# Nanobody design against an SRPBCC family protein from Alphaproteobacteria

Target sequence: MIYHEHTRSIDATPEEVWSVLGRFMHIDEFAPEVKSVDALTDGADGRGSKRRCHFENGTSLVEEVIDWQANRGYTVRLSEMAAMPLREANAGIAIEPLARGRSKVRRGMQYRVKYGPLG

Starting nanobody, numbered sequentially along the chain: QVQLQESGGGLVQPGGSLRLSCAASGSGFIAVISGWYRQTPGNQRELVATINIDGSTNYADSLKGRFTISRENAENTVYLQMNSLKPEDTAIYYCKYRVFHLSGRFETYWGQGTQVTVSS

Structure prediction before any mutation:
């Protein structure tokens, strides 16, 4: 299992950060690598929400919410990643409150390599 | 870079109306919160109204019912409709934008201020 994460401190409250990042079906509006999104589920965002992201490089994948914590983050399962030899892939964001109306935002991804010696 | 352009202020008689506008221009940002504050000489800026990205609004208690904030969906422009104006509404009105830059940074921008004067 390979795990990757990136962490950043942001001068905004968790609620402010979530007002952008929690707009699950609108990730193309704030993530430059995402060209467009197909909403595969309707209704309120949360566990079970599903989107197809089309990336600027011409690839796509499906993301399904498996954990959803308003103002704190979410985890998605990745699938339909034909261009990448990955499996058991999850990604997510986490928002931790800091003092003085700031936040720590963590983005992470974990996966197994399809053709690797241990996966 | 975000630039704000304010308009709509001026002189009006008591009981009159004004509509302020504030357009944010530039690229690579999302307006998260927009709104208006006002200031009289010798006092701190006070909240008038804000509107969030989801459309929800917040008003200073004393102004509720007389002032209405709205946002134009086509462009980053926020409006403040001020009705039933009173001499105590005389102030410099500042628009404020809280933006999310696509680089991942949040930032606050203030307009230059627009004078509103209510007198007979």
């Amino acid at each position: 299992m390979i795990y990757h994460e990136h962490t950043r401190s942001i001068d905004a409250t968790p609620e402010e950060v979530w007002s952008v990042l929690g707009r699950f079906m609108h990730i193309d509006e704030f993530a430059p690598e995402v060209k467009s999104v197909d909403a595969l589920t309707d209704g309120a965002d949360g566990r079970g929400s599903k989107r197809r992201c089309h990336f600027e490089n011409g690839t796509s994948l499906v993301e399904e919410v498996i954990d959803w914590q308003a103002n704190r983050g979410y985890t998605v399962r990745l699938s339909e990643m034909a261009a990448m030899p990955l499996r058991e892939a999850n990604a997510g964001i986490a928002i931790e409150p800091l003092a003085r109306g700031r936040s720590k935002v963590r983005r992470g991804m974990q996966y197994r390599v399809k053709y690797g010696p241990l996966g | 870079q975000v630039q704000l352009q304010e308009s709509g202020g001026g002189l009006v008689q008591p009981g009159g109306s004004l509509r302020l506008s504030c357009a944010a221009s530039g690229s690579g940002f999302i307006a998260v919160i927009s709104g208006w504050y006002r200031q009289t000489p010798g006092n701190q800026r006070e909240l008038v109204a804000t509107i969030n990205i989801d459309g929800s609004t917040n008003y200073a208690d004393s102004l509720k019912g007389r002032f209405t904030i709205s946002r134009e969906n086509a462009e980053n422009t926020v409006y403040l409709q001020m009705n039933s104006l009173k001499p105590e509404d005389t102030a410099i009105y500042y628009c404020k934008y809280r933006v999310f830059h696509l680089s991942g940074r949040f930032e606050t921008y203030w307009g230059q201020g627009t004078q509103v004067t209510v007198s007979s």

All structures and outcomes described here were computed, and none has been verified by measurement.

## Trial 1: Ile30 to His

The Ile30 to His variant was built from the starting design, the first baseline, and was predicted to be the weaker binder. In the binder's CDR1, Ile30 had rested against the target's Phe30. Histidine is more polar and may have suited that ring less well, but the variant could not be placed reliably on the target. It was dropped.

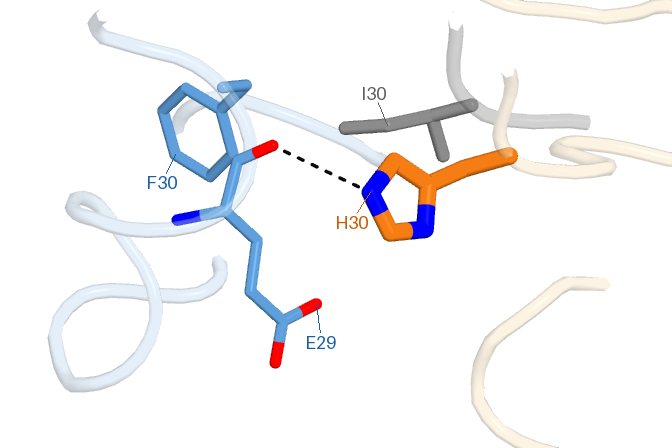
Binder Ile30 to His near target Glu29 and Phe30, with the old side chain gray, the new one orange and target residues blue. Dashes in these pictures mark polar contacts in a single prediction; the text counts only contacts that most of the models share.

## Trial 2: Ile53 to Gln and Leu102 to Val

With Ile53 to Gln in CDR2 and Leu102 to Val in CDR3, predicted affinity slipped. Ile53 had lain against the target's Arg23, and Leu102 against its Phe30. No dependable binding arrangement emerged, and neither replacement could be blamed individually. The baseline stayed.

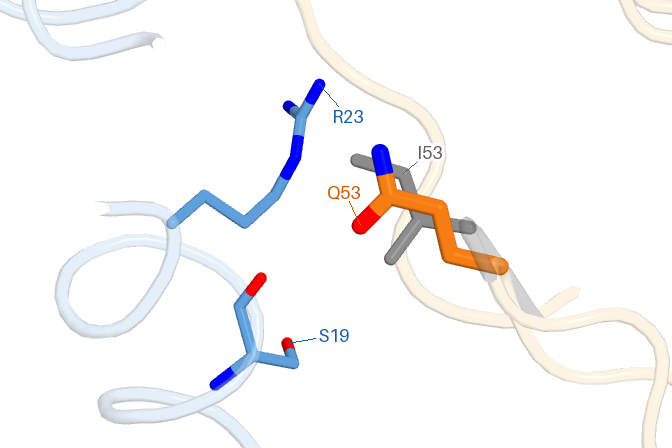
Binder Ile53 to Gln, with target Ser19 and Arg23.

## Trial 3: Val32 to Ile

The Val32 to Ile variant probably bound more strongly, according to the model. In CDR1, valine had only grazed Glu16, Ser19 and Val20 on a target helix. Isoleucine, longer by one carbon, settled against Glu16, and that extra reach may have improved the fit. This became the baseline.

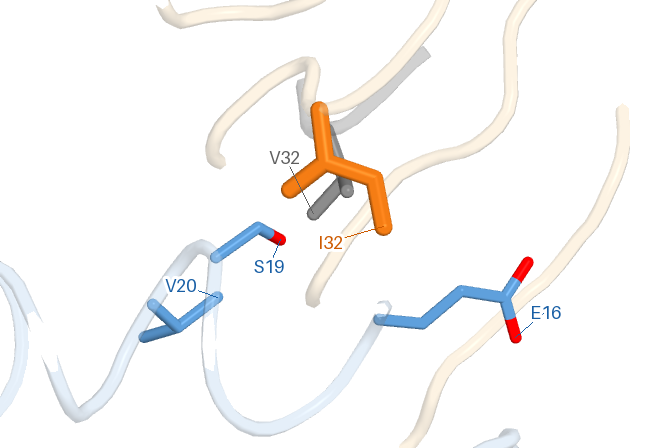
Binder Val32 to Ile, with target Glu16, Ser19 and Val20.

## Trial 4: Leu102 to Ser

Taken alone, Leu102 to Ser was predicted to bind about as tightly as the baseline. The small, polar serine gave up leucine's contact with the target's Phe30. Meanwhile the binder's Phe100 engaged that ring and its Ile30 met the target's Glu29, which may have compensated. Leucine was retained.

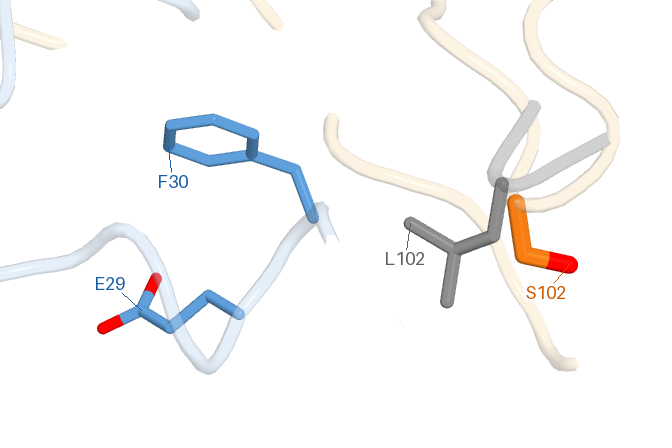
Binder Leu102 to Ser, with target Glu29 and Phe30.

## Trial 5: Ile32 to Phe and Ser103 to Phe

A variant combining Ile32 to Phe and Ser103 to Phe was predicted to be a much weaker binder than the baseline. Ile32 had sat against the target's Glu16, while Ser103, in CDR3, had only brushed its Arg8. Either new ring could have been too bulky, but the model found no trustworthy placement to check this against. Both were discarded.

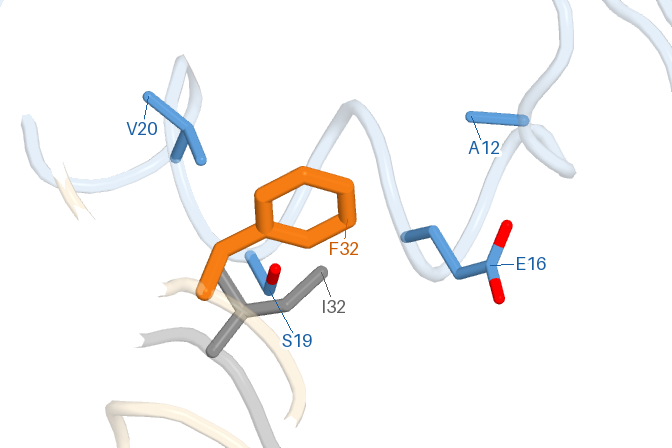
Binder Ile32 to Phe, with target Ala12, Glu16, Ser19 and Val20.

## Trial 6: Gly104 to Phe

When Gly104 to Phe was made in CDR3, predicted affinity climbed. Glycine, having no side chain, had hardly reached the target's Arg8. The new ring lay against Arg8 and Ile10 on a target strand and Leu21 on a helix, and the binder's Ile53 picked up the target's Ser19. Filling unused space plausibly helped, and Phe104 joined the baseline.

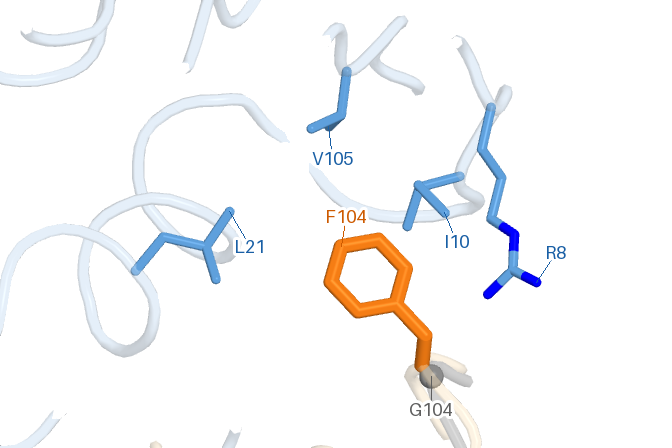
Binder Gly104 to Phe, with target Arg8, Ile10, Leu21 and Val105.

## Trial 7: Phe106 to Ile

The model suggested that the Phe106 to Ile variant bound less strongly. This CDR3 ring had spanned the target's Ile10, Ala12, Glu16, Val17 and Val20, and isoleucine no longer reached the valines. The binder's Arg98 also lost its hydrogen bond to the target's Asp11 backbone, and Ile53 left Ser19.

New contacts from the binder's Ile30 to Glu29 and Ile32 to Val20 apparently could not make up the difference. This largely hydrophobic patch seemed to need the broader side chain, so Phe106 stayed.

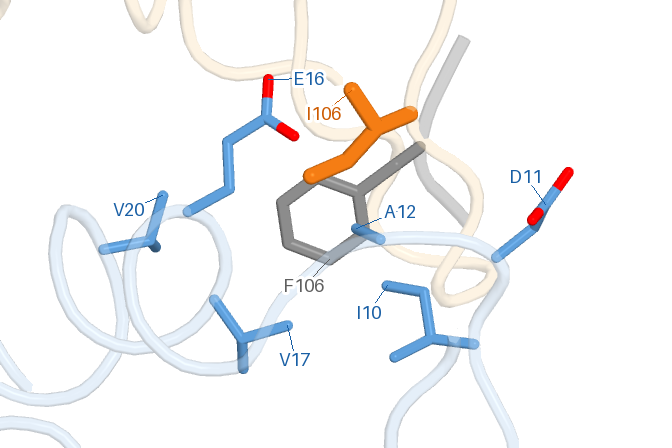
Binder Phe106 to Ile, with target Ile10, Asp11, Ala12, Glu16, Val17 and Val20.

## Trial 8: Ile32 to Val

On its own, Ile32 to Val gave a variant expected to bind about as tightly as the baseline. The restored valine again just skimmed the target's Glu16, Ser19 and Val20. Isoleucine's earlier advantage did not reappear with Phe104 present, so it may have been modest or dependent on context. Ile32 was kept.

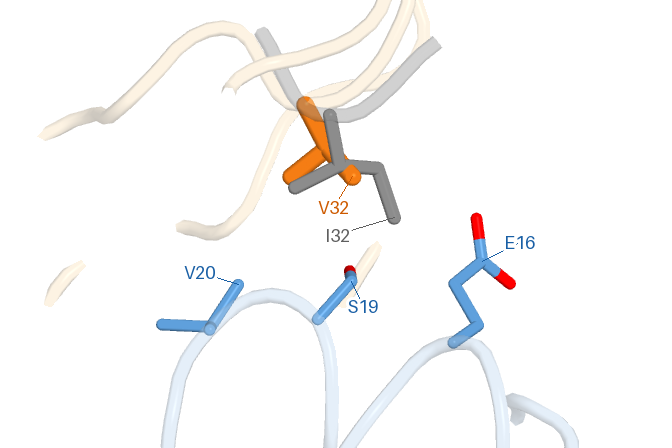
Binder Ile32 to Val, with target Glu16, Ser19 and Val20.

## Trial 9: Ile30 to Tyr

Built from the baseline, the Ile30 to Tyr variant was computed to be by far the weaker binder. Isoleucine had by now only lightly touched the target's Glu29 and Phe30, whereas tyrosine pressed against Glu29. The binder's Phe100 gained contact with Phe30, but Leu102 lost it and Ile53 came away from Ser19. The large ring may have disturbed the neighboring loops, and it was rejected.

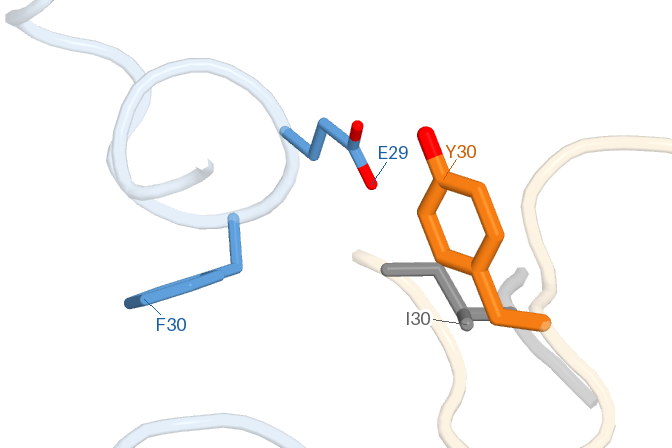
Binder Ile30 to Tyr, with target Glu29 and Phe30.

## Trial 10: Ile30 to Leu and Ser103 to Ile

With Ile30 to Leu and Ser103 to Ile, predicted affinity fell sharply. Like isoleucine before it, Leu30 made only glancing contacts, now with the target's Val20 and Arg23 as well as Glu29 and Phe30. Ile103 kept serine's backbone hydrogen bond to the target's Arg8, and the binder's Phe100 gained Phe30. These contacts did not explain the decline, and neither replacement was kept.

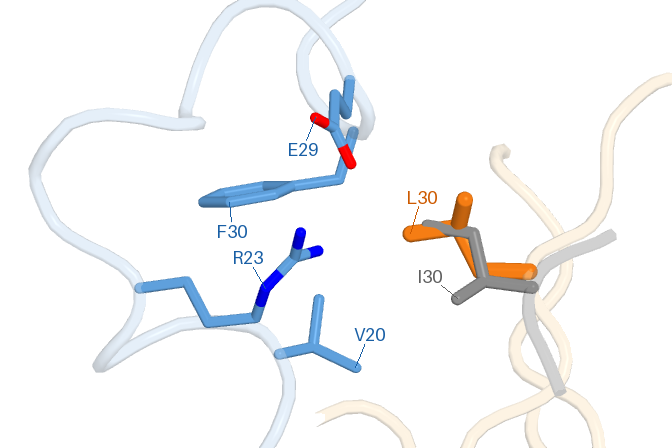
Binder Ile30 to Leu, with target Val20, Arg23, Glu29 and Phe30.

## Trial 11: Ile32 to His and Ile53 to Trp

The variant carrying Ile32 to His and Ile53 to Trp bound far less strongly in the prediction. Ile32 had leaned on the target's Glu16, and Ile53 on its Ser19 and Arg23. Histidine's polarity or tryptophan's bulk could have spoiled that fit, but the variant's position on the target was too uncertain to say. Both isoleucines remained.

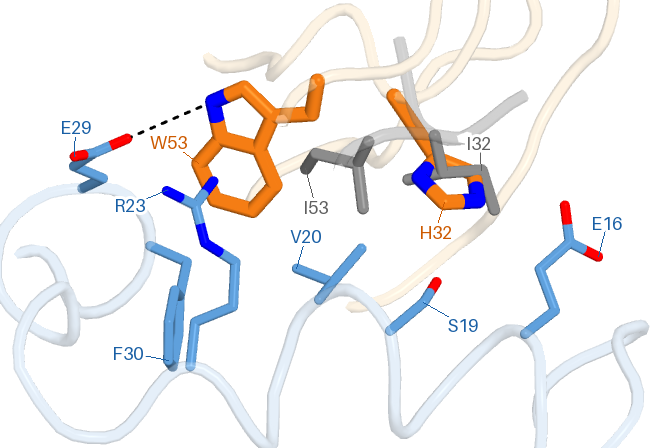
Binder Ile53 to Trp and Ile32 to His, with target Glu16, Ser19, Val20, Arg23, Glu29 and Phe30.

## Trial 12: Ile53 to Thr

By itself, Ile53 to Thr was expected to bind less tightly than the baseline. Threonine branches like isoleucine but is shorter and more polar, and it made no lasting contact with the target. Losing the fit against the target's Ser19 and Arg23 was the likely cost. The baseline was unchanged.

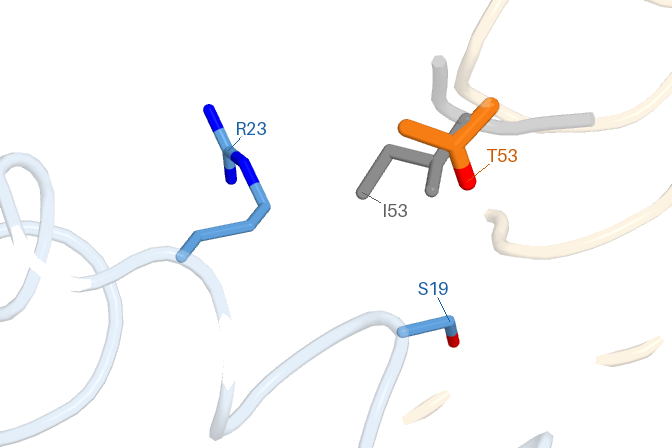
Binder Ile53 to Thr, with target Ser19 and Arg23.

## Trial 13: Ile30 to Tyr and Phe104 to Tyr

Ile30 to Tyr and Phe104 to Tyr were made together, giving a much weaker predicted binder. Tyr30 replaced a faint contact with a hydrogen bond to the target's Glu29 backbone. Tyr104 kept the target's Leu21 but left Arg8 and Ile10 for Phe30, touching it and hydrogen bonding to its backbone. The binder's Phe100 also gained Phe30, while Leu102 lost it.

Since Tyr30 alone had already fared badly, the effect of Tyr104 remained unclear. Neither was carried forward.

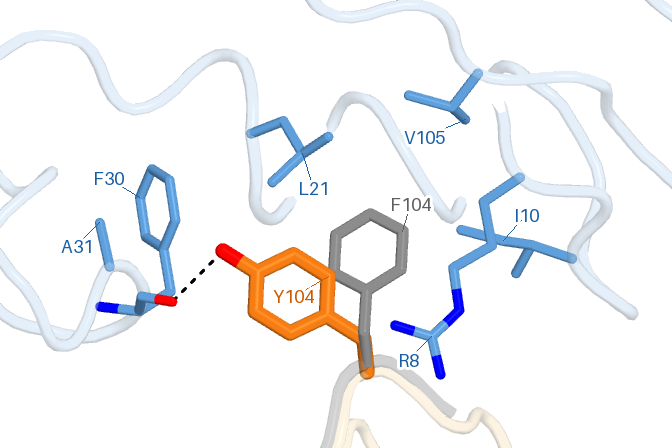
Binder Phe104 to Tyr, with target Arg8, Ile10, Leu21, Phe30, Ala31 and Val105.

## Trial 14: Ile53 to Asp

Once Ile53 to Asp was made, computed affinity dropped steeply. A negative charge might seem a natural partner for the target's Arg23, but the variant had no reliable modelled placement. The short, charged aspartate was perhaps a poor substitute for isoleucine's nonpolar surface against Ser19 and Arg23. It was set aside.

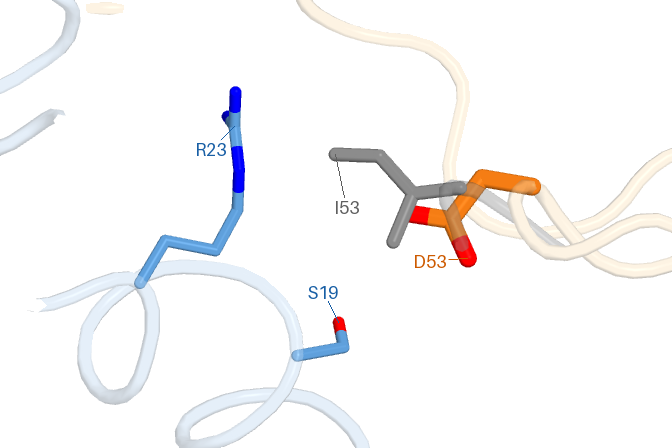
Binder Ile53 to Asp, with target Ser19 and Arg23.

## Trial 15: Phe104 to Gln

The Phe104 to Gln variant probably bound about as strongly, by the model's estimate. The ring's packing against the target's Arg8, Ile10 and Leu21 disappeared, and Gln104 instead hydrogen bonded to Arg8 through its backbone. An aromatic ring therefore seemed not to be the only option here. With no clear gain, Phe104 stayed.

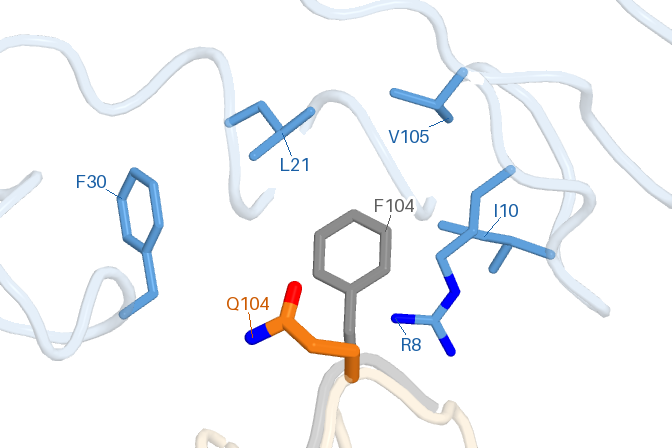
Binder Phe104 to Gln, with target Arg8, Ile10, Leu21, Phe30 and Val105.

## Trial 16: Ile30 to Val and Phe100 to Lys

Taken together, Ile30 to Val and Phe100 to Lys were predicted to bind far less tightly than the baseline. Ile30 had been at the fringe of the target's Glu29 and Phe30, and Phe100, in CDR3, had covered its Val20. Putting a charge on a hydrophobic surface is often costly, but no convincing complex emerged and the lysine was not tested alone. Both replacements were dropped.

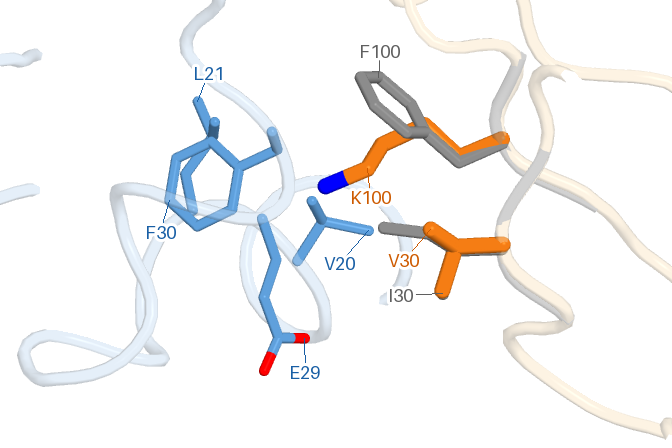
Binder Phe100 to Lys and Ile30 to Val, laid onto the earlier design's pose, with target Val20, Leu21, Glu29 and Phe30.

## Trial 17: Ile53 to Glu

The Ile53 to Glu variant, built from the baseline, was modelled as much the weaker binder. Glutamate did form a salt bridge with the target's Arg23, and the binder's Phe100 gained Phe30, but isoleucine's packing on Ser19 and Arg23 was gone. Charged groups pay a price for shedding water, which the bridge may not have repaid. As with threonine and aspartate, the site seemed to prefer a nonpolar side chain, and Ile53 remained.

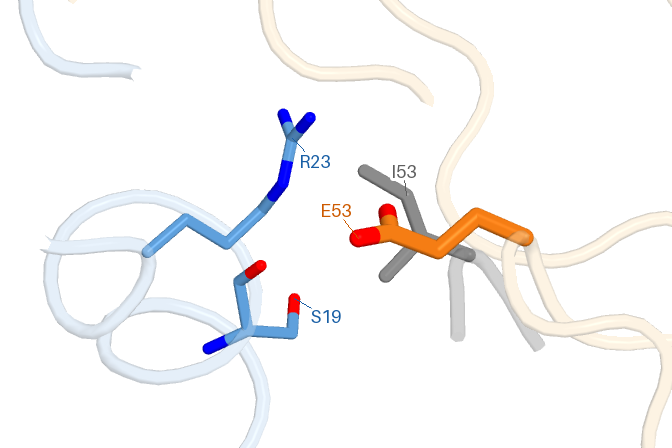
Binder Ile53 to Glu, with target Ser19 and Arg23.

## Trial 18: Phe104 to Lys

With Phe104 to Lys, predicted affinity declined. The contacts with the target's Arg8, Ile10 and Leu21 vanished, and lysine's positive charge sat close to the target's Arg107. The binder's Ile53 also lost Ser19. Because neutral glutamine had been tolerated, repulsion was a likelier cause than loss of the ring alone. Lysine was not kept.

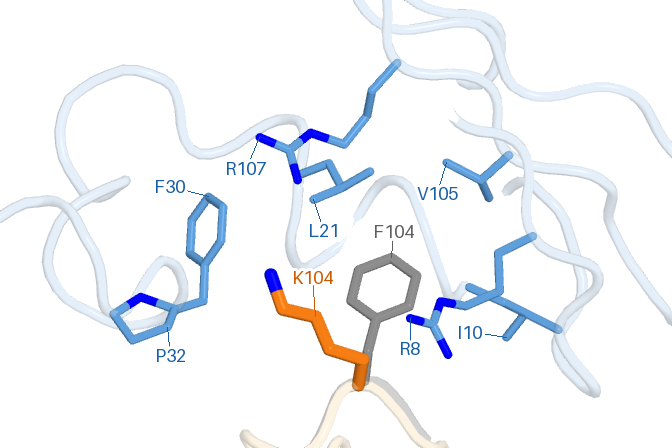
Binder Phe104 to Lys, with target Arg8, Ile10, Leu21, Phe30, Pro32, Val105 and Arg107.

## Trial 19: Ile33 to Leu and Ser56 to Arg

The variant with Ile33 to Leu in CDR1 and Ser56 to Arg in CDR2 was predicted to bind more strongly. Neither position held a persistent contact with the target before or after, and the binder's Ile53 lost the target's Ser19, so the contacts did not explain the gain. An indirect effect on loop shape was possible, though neither replacement could be credited alone. Both entered the baseline.

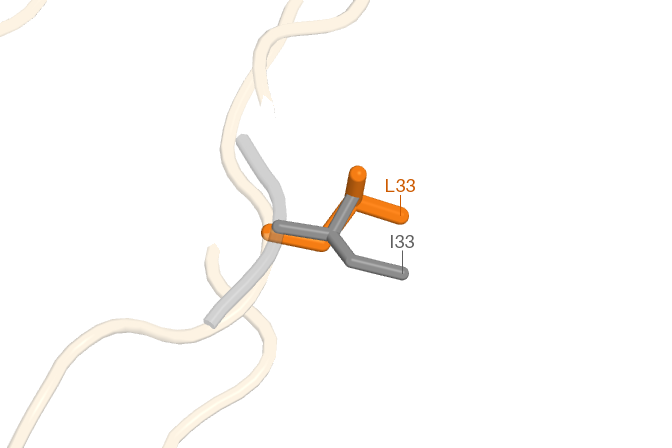
Binder Ile33 to Leu, with no target residue close enough to be drawn.

## The overall best design

The best design carried Val32 to Ile, Ile33 to Leu, Ser56 to Arg and Gly104 to Phe. It was predicted to bind far better than the starting nanobody, with moderate confidence in the modelled interface.

Final sequence: QVQLQESGGGLVQPGGSLRLSCAASGSGFIAILSGWYRQTPGNQRELVATINIDGRTNYADSLKGRFTISRENAENTVYLQMNSLKPEDTAIYYCKYRVFHLSFRFETYWGQGTQVTVSS

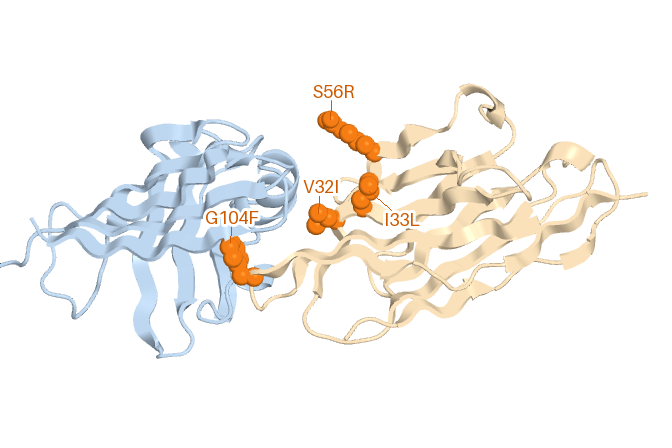
The whole final complex, with the target pale blue, the binder pale orange and side chains that differ from the start as orange spheres.

## What this target wants from a binder

The predictions favored an interface carried mainly by CDR3. The binder's Phe106 covered the target's Ile10, Ala12, Glu16, Val17 and Val20, where a broad ring did better than isoleucine. Phe104 lay against the target's Arg8, Ile10, Leu21 and Val105, although neutral glutamine did about as well. The backbones of binder residues 103 and 104 hydrogen bonded to Arg8.

The binder's Arg98, never varied, supplied a salt bridge to the target's Glu16 and a hydrogen bond to its Asp11 backbone. Phe100 provided a hydrophobic ring against the target's Val20 and Phe30, while Leu102, also on Phe30, could give way to serine.

Outside CDR3, the predictions favored compact, nonpolar side chains: isoleucine at binder positions 30 and 53, and isoleucine or valine at 32. Leu33 and Arg56 were favored as a pair, for unexplained reasons.

They argued against histidine or tyrosine at binder position 30, lysine at 104 near the target's Arg107, and threonine or an acidic residue at 53, even one that formed a salt bridge with Arg23.